# Shaping a nanobody against a Bacteroidota thiamine biosynthesis protein

The target was a thiamine biosynthesis protein from Bacteroidota.

Target sequence: MITVNVNNQNHFFSQPVGLLELLEHLDVENSGIAVAINNQVISKTLWSETVLENGSQVLIIQAAQGG

Starting nanobody, numbered sequentially along the chain: QVQLVETGGGLVQPGGSLRLSCTASGFTLRDALSRWVRQAPGKGLEWLSGIGAGSGIETYADSVKGRFTISRDNAKNTLYLQMNSLQPDDTAVYFCAATVTDRGLGSPSKRKTRYWGQGTQVTVSS

Predicted starting complex, target first:
């Protein structure tokens, strides 16, 4: 079981999870967002290869259109 | 056609247990991301737990970890939430939800369809 903090809320997974699967579990739309893990922004081209480790601090930032 | 029906809610004393059921029709739960969400009176929706399509990876919010257990019975096409150590703050309408990704041959793009049940009331009170 691993713990991932997402926007200051802990989420507990029964096994390791990739970033894309995390976003699906949280039902987050992939368009118009940015993701940072441990204060490092993760390029969208790397999302499919990114695996979350126990204790990862994930920040999901909604980008406002035009603003 | 597609339907999610929650059952198992009711009145329970603090410290008690309930098991919620969510039976799906019109699609196969194994192929969907399935979740439990609740809404307390006057509050917004709170995500509680999920179980991944195919993989069966379970996830839990901090507020319910160790007290609630999600599971899926693929033969009965039913999602469960076992709730233990219930407290008054757990009083809410509990919804199951499913997200189905369309990967069929007639769809050149991946589309997500989200389905919600009607909810079942859980009241924790002495």
């Amino acid at each position: 079981m691993i713990t991932v903090n997402v926007n200051n809320q802990n989420h507990f997974f029964s096994q390791p999870v990739g970033l894309l699967e995390l976003l699906e579990h949280l039902d987050v739309e992939n368009s118009g967002i940015a993701v940072a893990i441990n204060n490092q922004v993760i390029s969208k081209t790397l999302w499919s290869e990114t695996v979350l480790e126990n204790g990862s601090q994930v920040l999901i930032i909604q980008a406002a259109q035009g603003g | 056609q597609v339907q999610l029906v929650e059952t198992g809610g009711g009145l329970v004393q603090p410290g008690g247990s309930l098991r919620l059921s969510c039976t799906a029709s019109g699609f196969t739960l194994r192929d969907a991301l399935s979740r439990w969400v609740r809404q307390a009176p006057g509050k917004g929706l709170e995500w509680l737990s999920g179980i991944g399509a195919g993989s069966g990876i379970e996830t839990y919010a901090d507020s319910v970890k160790g007290r609630f257990t999600i599971s899926r019975d693929n033969a009965k096409n039913t999602l469960y939430l076992q709730m233990n150590s219930l407290q008054p703050d757990d009083t809410a309408v509990y919804f199951c939800a499913a997200t189905v990704t369309d990967r069929g041959l007639g769809s050149p793009s991946k589309r997500k369809t989200r389905y919600w049940g009607q909810g079942t009331q859980v009241t924790v009170s002495s």

All structures, contacts and outcomes described here were computed rather than measured.

## CDR2 and the surface around target His25

The first variant carried Thr59→Met in the nanobody's CDR2. Thr59 had no assignable contacts, because the starting design could not be placed reliably on the target. Predicted affinity increased greatly, and this variant became the current lead. Met59 lay against target His11, Phe13, His25 and Leu26, suggesting that its flexible, nonpolar side chain suited this largely aromatic patch better than a branched, polar threonine.

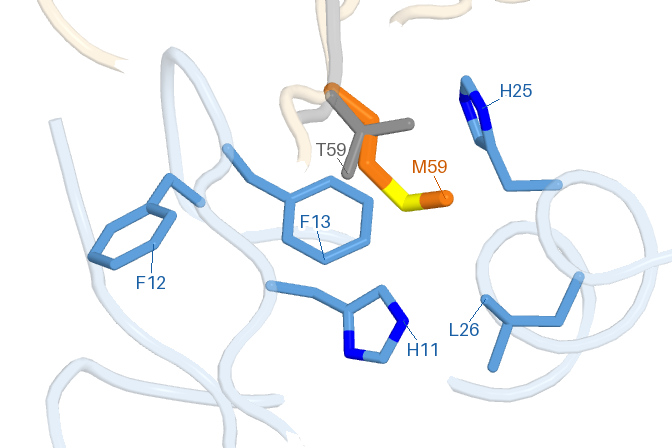
Thr59→Met is shown with the old side chain in gray, the new one in orange, and target His11, Phe12, Phe13, His25 and Leu26 in blue. Only one of the repeated predictions is pictured each time, with dashes for its possible hydrogen bonds; the text follows the consensus of the predictions, so the two can differ.

Next, Gly50→Gln was paired with Met59→Arg. Gly50 had grazed target His25, while Met59 had covered the aromatic patch. The variant was predicted to bind far more weakly and was dropped. It had no dependable binding mode, perhaps because of charge on the patch or crowding near target His25.

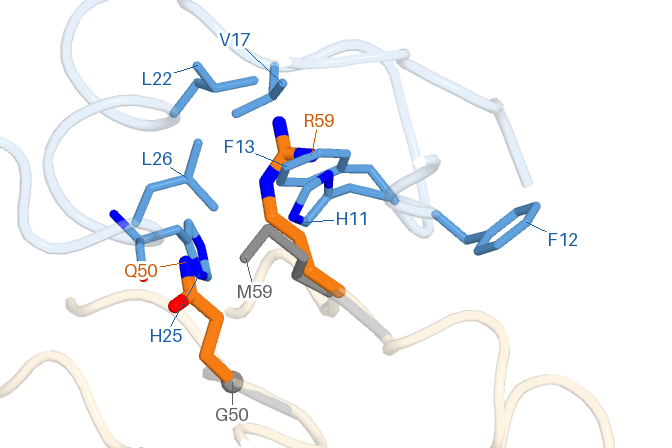
Met59→Arg and Gly50→Gln are overlaid on the earlier design's pose, near target His11, Phe13, His25 and Leu26.

Another variant combined Leu33→Ala, Met59→Thr, Asp102→Arg and Lys112→Arg. Besides Met59 on its patch, Leu33 had rested against target Glu24 and His25, Lys112 had brushed Glu24, and Asp102 had lacked a steady partner. The calculation strongly disfavored the set, and the current lead stood. The complex could not be modelled with confidence. Restoring the original threonine might alone explain that, so little could be learned about the other mutations.

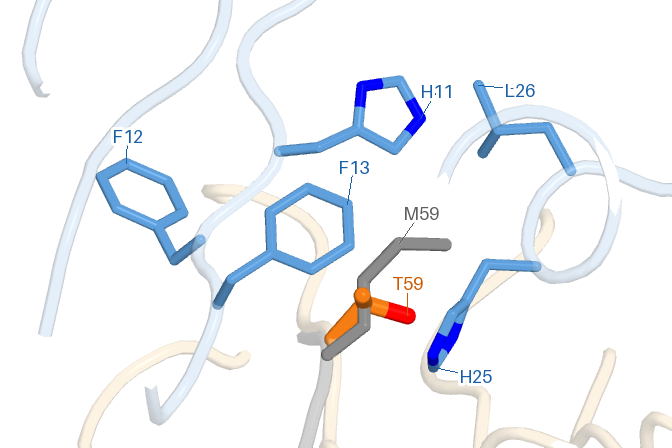
Met59→Thr is shown beside target His11, Phe13, His25 and Leu26.

Ile57→Thr altered a CDR2 residue that had nestled against target Phe13, Gln15, Val17 and Glu21. Predicted affinity decreased, so isoleucine stayed. Thr57 formed a hydrogen bond to target Gln15 but left its other partners, and binder Ser55 lost its bond to target Glu21. The new polar contact and some added packing elsewhere apparently could not replace isoleucine's broad nonpolar coverage.

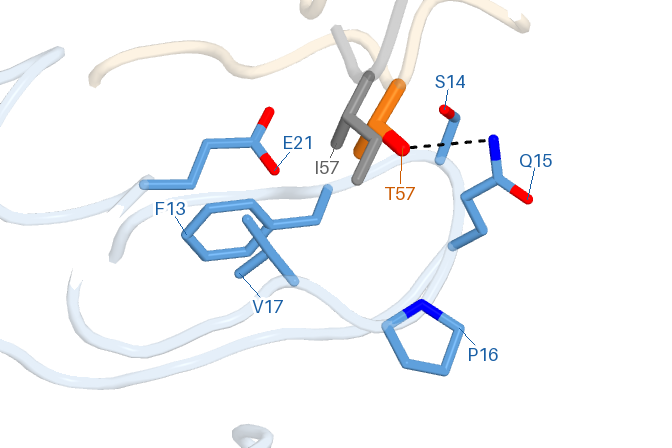
Ile57→Thr is shown with target Phe13, Gln15, Val17 and Glu21.

Gly52→Thr added a side chain where CDR2 had only skimmed target Glu21 and His25. It was expected to reduce affinity sharply and was not kept. No reliable pose emerged; the loop probably approached the target helix too closely to accommodate threonine, or needed glycine's backbone freedom.

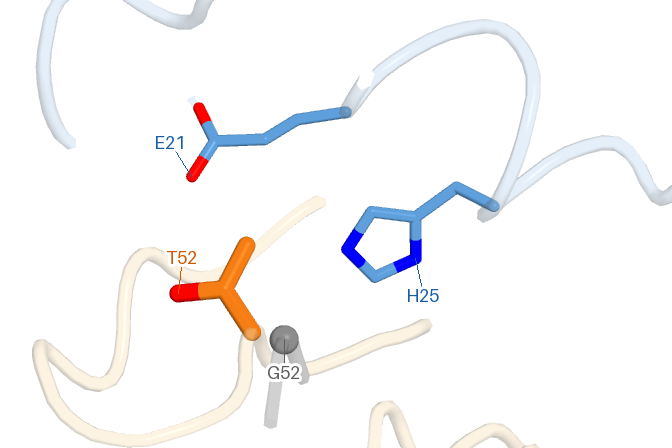
Gly52→Thr is shown next to target Glu21 and His25.

Ile51→His, Gly52→Gln, Met59→Ser and Arg114→His came together. Ile51 had lightly touched target His25, Gly52 had skimmed Glu21 and His25, Met59 had occupied the aromatic patch, and Arg114 had formed a salt bridge with target Asp27. The combination was computed to be highly unfavorable and was discarded. Its placement was uncertain, and crowding, lost packing or lost charge pairing could each have contributed.

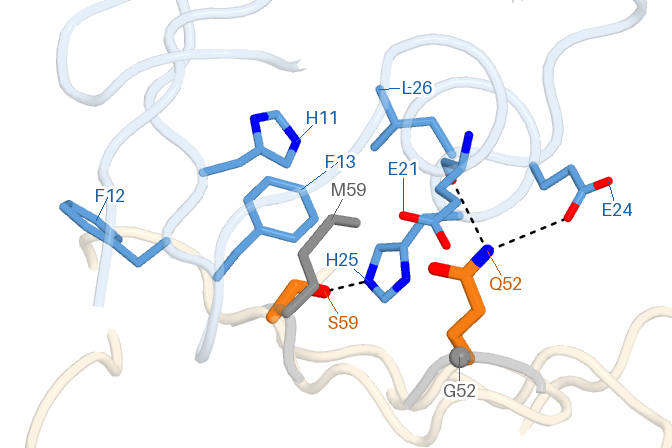
Met59→Ser and Gly52→Gln are shown with target His11, Phe13, Glu21 and His25.

## The loops facing target Glu24 to Asn30

Met59→Ala was tried alongside three CDR3 mutations, Arg103→Tyr, Lys110→Asn and Lys112→Arg. Met59 had spanned the aromatic patch, Arg103 and Lys110 had made no consistent contact, and Lys112 had just reached target Glu24. This variant was predicted to bind much more tightly and became the current lead, with all four mutations carried forward.

Ala59 still touched target Phe13 and His25, Tyr103 hydrogen-bonded to target Glu24, and Asn110 leaned on target Asn30. Arg112 lay along target Glu24, formed a salt bridge with Asp27, and hydrogen-bonded to Asn30 and the Val28 backbone. The binder's framework Trp47 also gained contacts with target His11 and the His25 backbone. Arginine can donate hydrogen bonds in several directions, which plausibly suited this acidic stretch, and alanine may have let the framework settle closer. No single mutation could be credited.

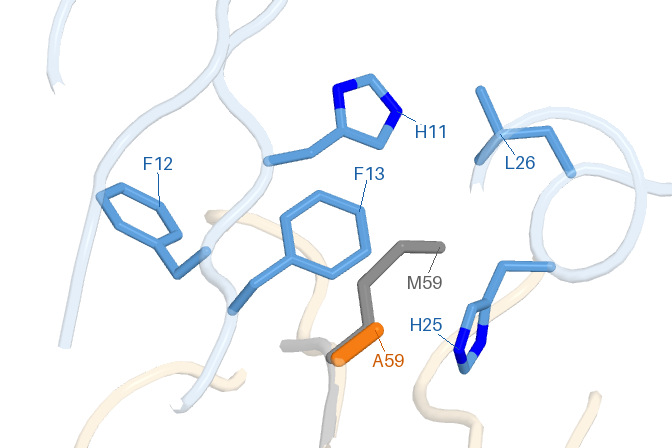
Met59→Ala is shown against target His11, Phe13, His25 and Leu26.

The next variant contained Ile57→Ser, Glu58→Arg, Asn110→Leu and Arg112→Tyr. Ile57 had contacted target Phe13, Gln15 and Val17, and the Glu58 backbone had bonded to target Ser14. Asn110 had met target Asn30, while Arg112 had engaged Glu24, Asp27, Val28 and Asn30. Predicted affinity decreased steeply, leaving the current lead in place. No trustworthy pose remained, possibly because nonpolar packing in CDR2 and polar pairing in CDR3 were removed together.

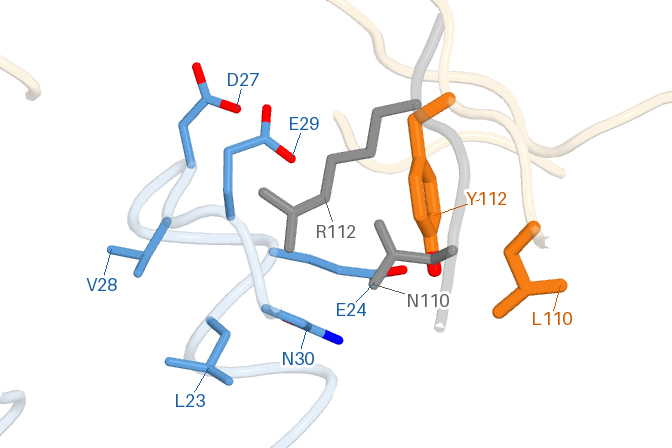
Arg112→Tyr and Asn110→Leu are superimposed on the earlier design's pose, beside target Glu24, Asp27, Val28 and Asn30.

Arg35→Ser shortened a CDR1 side chain that had lain against target Asp27 in a salt bridge. The calculation heavily disfavored it, and arginine was retained. Ser35 found no lasting contact, and binder Arg114 lost its salt bridge to target Glu29. Arg35 thus seemed to supply both reach and positive charge, perhaps also positioning CDR3.

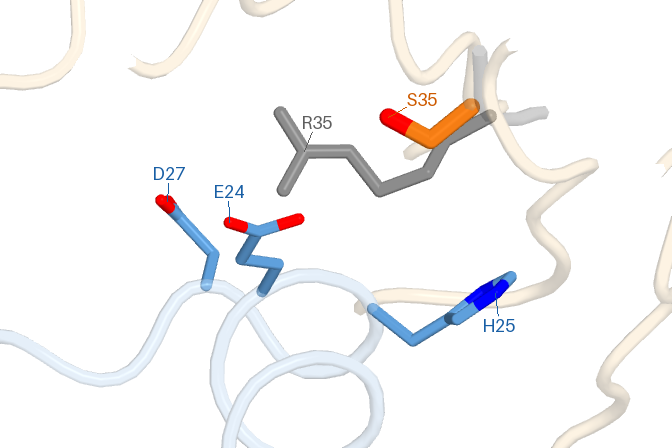
Arg35→Ser is shown with target Glu24, His25 and Asp27.

## The CDR2 turn near target Ser14 and Glu21

Gly56→Asn replaced a residue in glancing contact with target Ser14. The variant was predicted to bind more weakly and was set aside. Asn56 touched that serine just as lightly. Binder Ile57 gained contact with target Glu21, but binder Trp47 lost its hold on target Leu26 and the His25 backbone, hinting that a changed turn had shifted the nanobody.

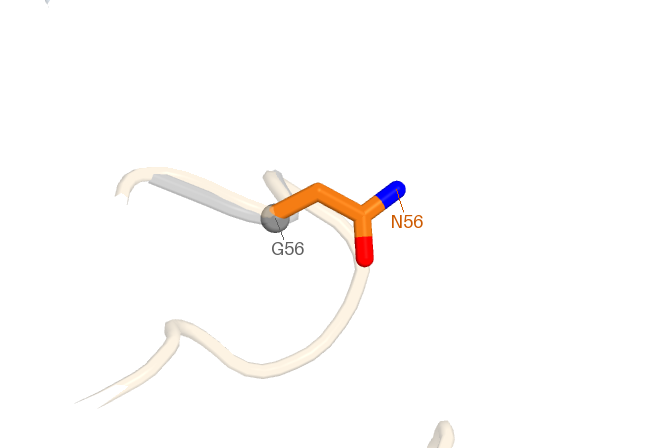
Gly56→Asn is shown with no target residue near enough to draw.

Ser55→Ile and Ile57→Leu were made together. Ser55 had hydrogen-bonded to target Glu21, and Ile57 had covered target Phe13, Gln15 and Val17. The pair was expected to reduce affinity greatly and was not adopted. Leu57 kept the same partners, whereas Ile55 had no stable contact. Some contacts appeared elsewhere, but others vanished, including the bond from binder Thr101 to target Glu24. Losing the serine hydroxyl was a plausible cause, although leucine's shape could also have mattered.

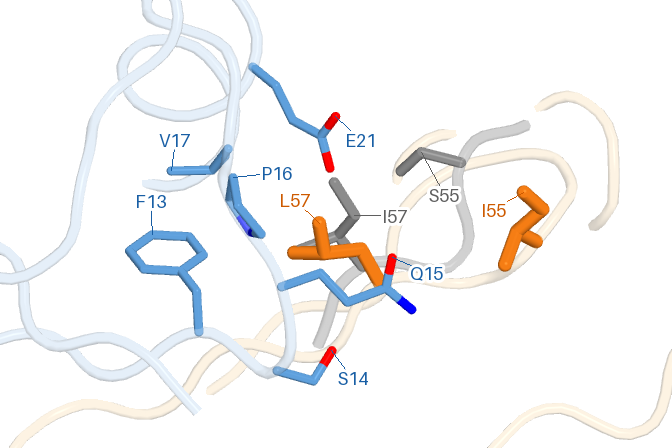
Ile57→Leu and Ser55→Ile are shown near target Phe13, Gln15, Val17 and Glu21.

## Positions around the target helix and aromatic patch

Thr99→Ala and Val100→Ile changed CDR3 residues that had no regular contact with the target. Predicted affinity increased, and both mutations entered the current lead. Neither new residue engaged the target steadily, but binder Asn110 gained a hydrogen bond to target Asn30, and binder Thr101 traded its bond to target Glu24 for packing. The effect was presumably indirect, through the shape of the loop.

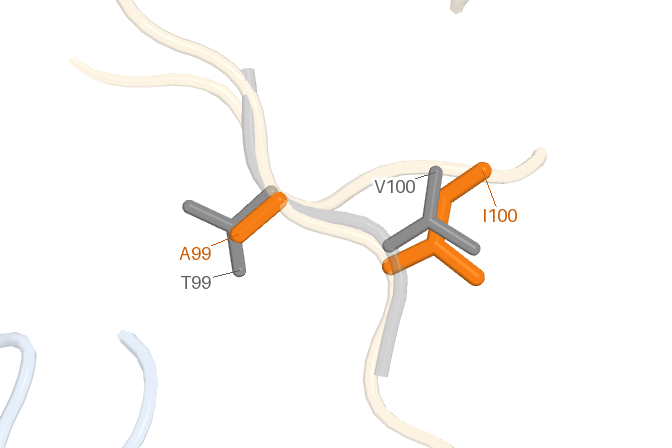
Thr99→Ala and Val100→Ile are shown with no target residue within drawing range.

Leu33→Ile was combined with Ile51→Met. Leu33 had pressed on target Glu24 and His25, and Ile51 had grazed His25. This was computed to be unfavorable, so neither was kept. Both new residues retained those contacts, and binder Glu58 added packing on target Ser14. The contacts did not explain the result.

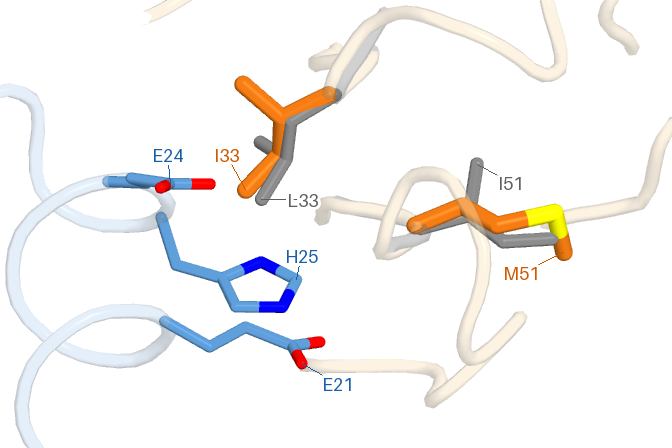
Leu33→Ile and Ile51→Met are shown beside target Glu21, Glu24 and His25.

Arg35→Lys, Ala59→Lys, Thr101→Ser and Arg114→Ser formed another variant. Both arginines had made salt bridges with target Asp27, with Arg35 also touching His25 and Arg114 pairing with Glu29. Ala59 had met target Phe13 and His25, and Thr101 had met target Glu24. The variant was predicted to bind far more weakly and was rejected. It lacked a credible pose; weakened pairing with the acidic residues and a charge on the aromatic patch were both possible causes.

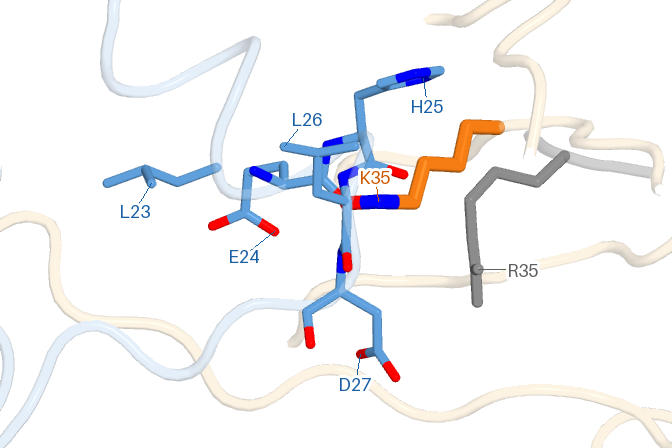
Arg35→Lys is shown with target Glu24, His25, Leu26 and Asp27.

Ser55→Glu replaced the binder serine that had bonded to target Glu21. The calculation disfavored it, and serine stayed. Glu55 merely brushed target Gln15, probably because a carboxylate could not donate the same hydrogen bond and would be repelled by target Glu21.

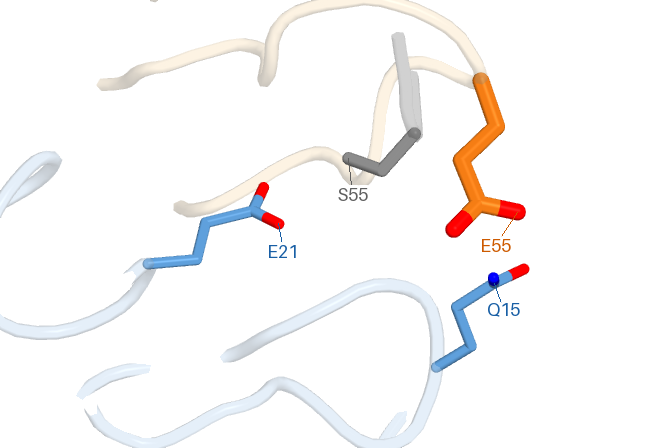
Ser55→Glu is shown near target Gln15 and Glu21.

Ala59→Leu enlarged the residue that had sat on target Phe13 and His25. Predicted affinity decreased sharply, so alanine remained. Leu59 additionally reached target His11 and Phe12, yet binder Arg35 lost its salt bridge to target Asp27, and binder Trp47 left target Leu26. Since methionine had been favored in an earlier background, size alone seemed an incomplete explanation. Leucine's branched bulk may have displaced neighboring contacts in this more developed interface.

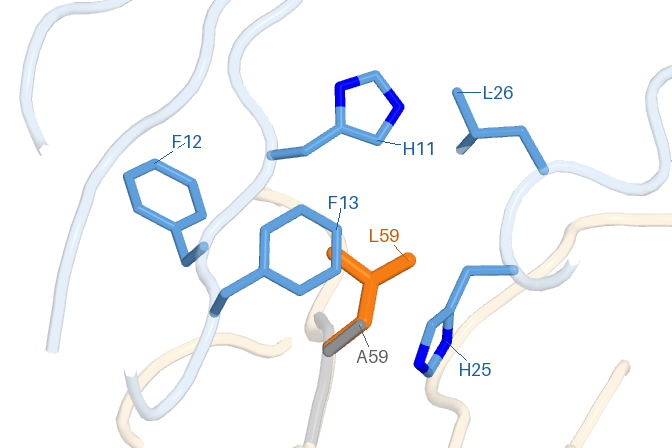
Ala59→Leu is shown against target His11, Phe12, Phe13 and His25.

## The whole interface

The best design overall carried Thr59→Ala, Thr99→Ala, Val100→Ile, Arg103→Tyr, Lys110→Asn and Lys112→Arg. It had a confidently modelled interface and was predicted to bind far more tightly than the starting nanobody.

Final sequence: QVQLVETGGGLVQPGGSLRLSCTASGFTLRDALSRWVRQAPGKGLEWLSGIGAGSGIEAYADSVKGRFTISRDNAKNTLYLQMNSLQPDDTAVYFCAAAITDYGLGSPSNRRTRYWGQGTQVTVSS

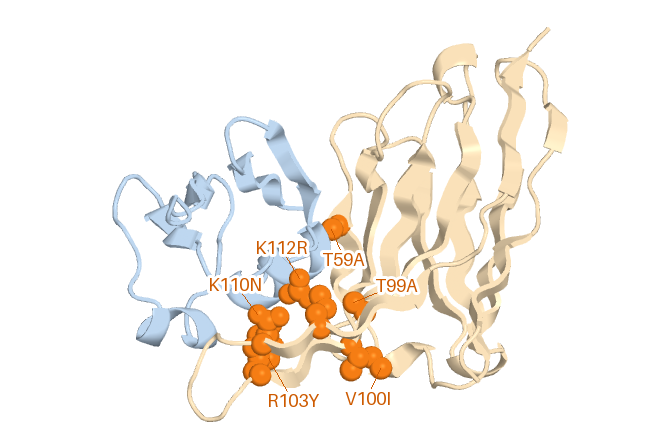
The final complex is shown with the target in pale blue, the binder in pale orange, and side chains that differ from the start as orange spheres.

The predictions favored a binder that met target Asp27 and Glu29 with long, positive side chains, namely Arg35, Arg112 and Arg114, though only Arg35 was tested alone. Hydrogen-bonding residues accompanied them: Ser55 for target Glu21, Tyr103 for target Glu24 and Asn110 for target Asn30. Nonpolar packing came from binder Leu33, Trp47 and Ile57, while the backbones of binder Glu58 and Tyr60 paired with target Ser14 and Phe12.

At binder position 59, the calculations favored an unbranched, nonpolar side chain, methionine at first and alanine alongside the remodelled CDR3. They also favored keeping glycine at 52 and 56. They disfavored threonine at 57, negative charge at 55, a short neutral residue at 35, and extra packing at 59 gained at the expense of the salt bridge to target Asp27.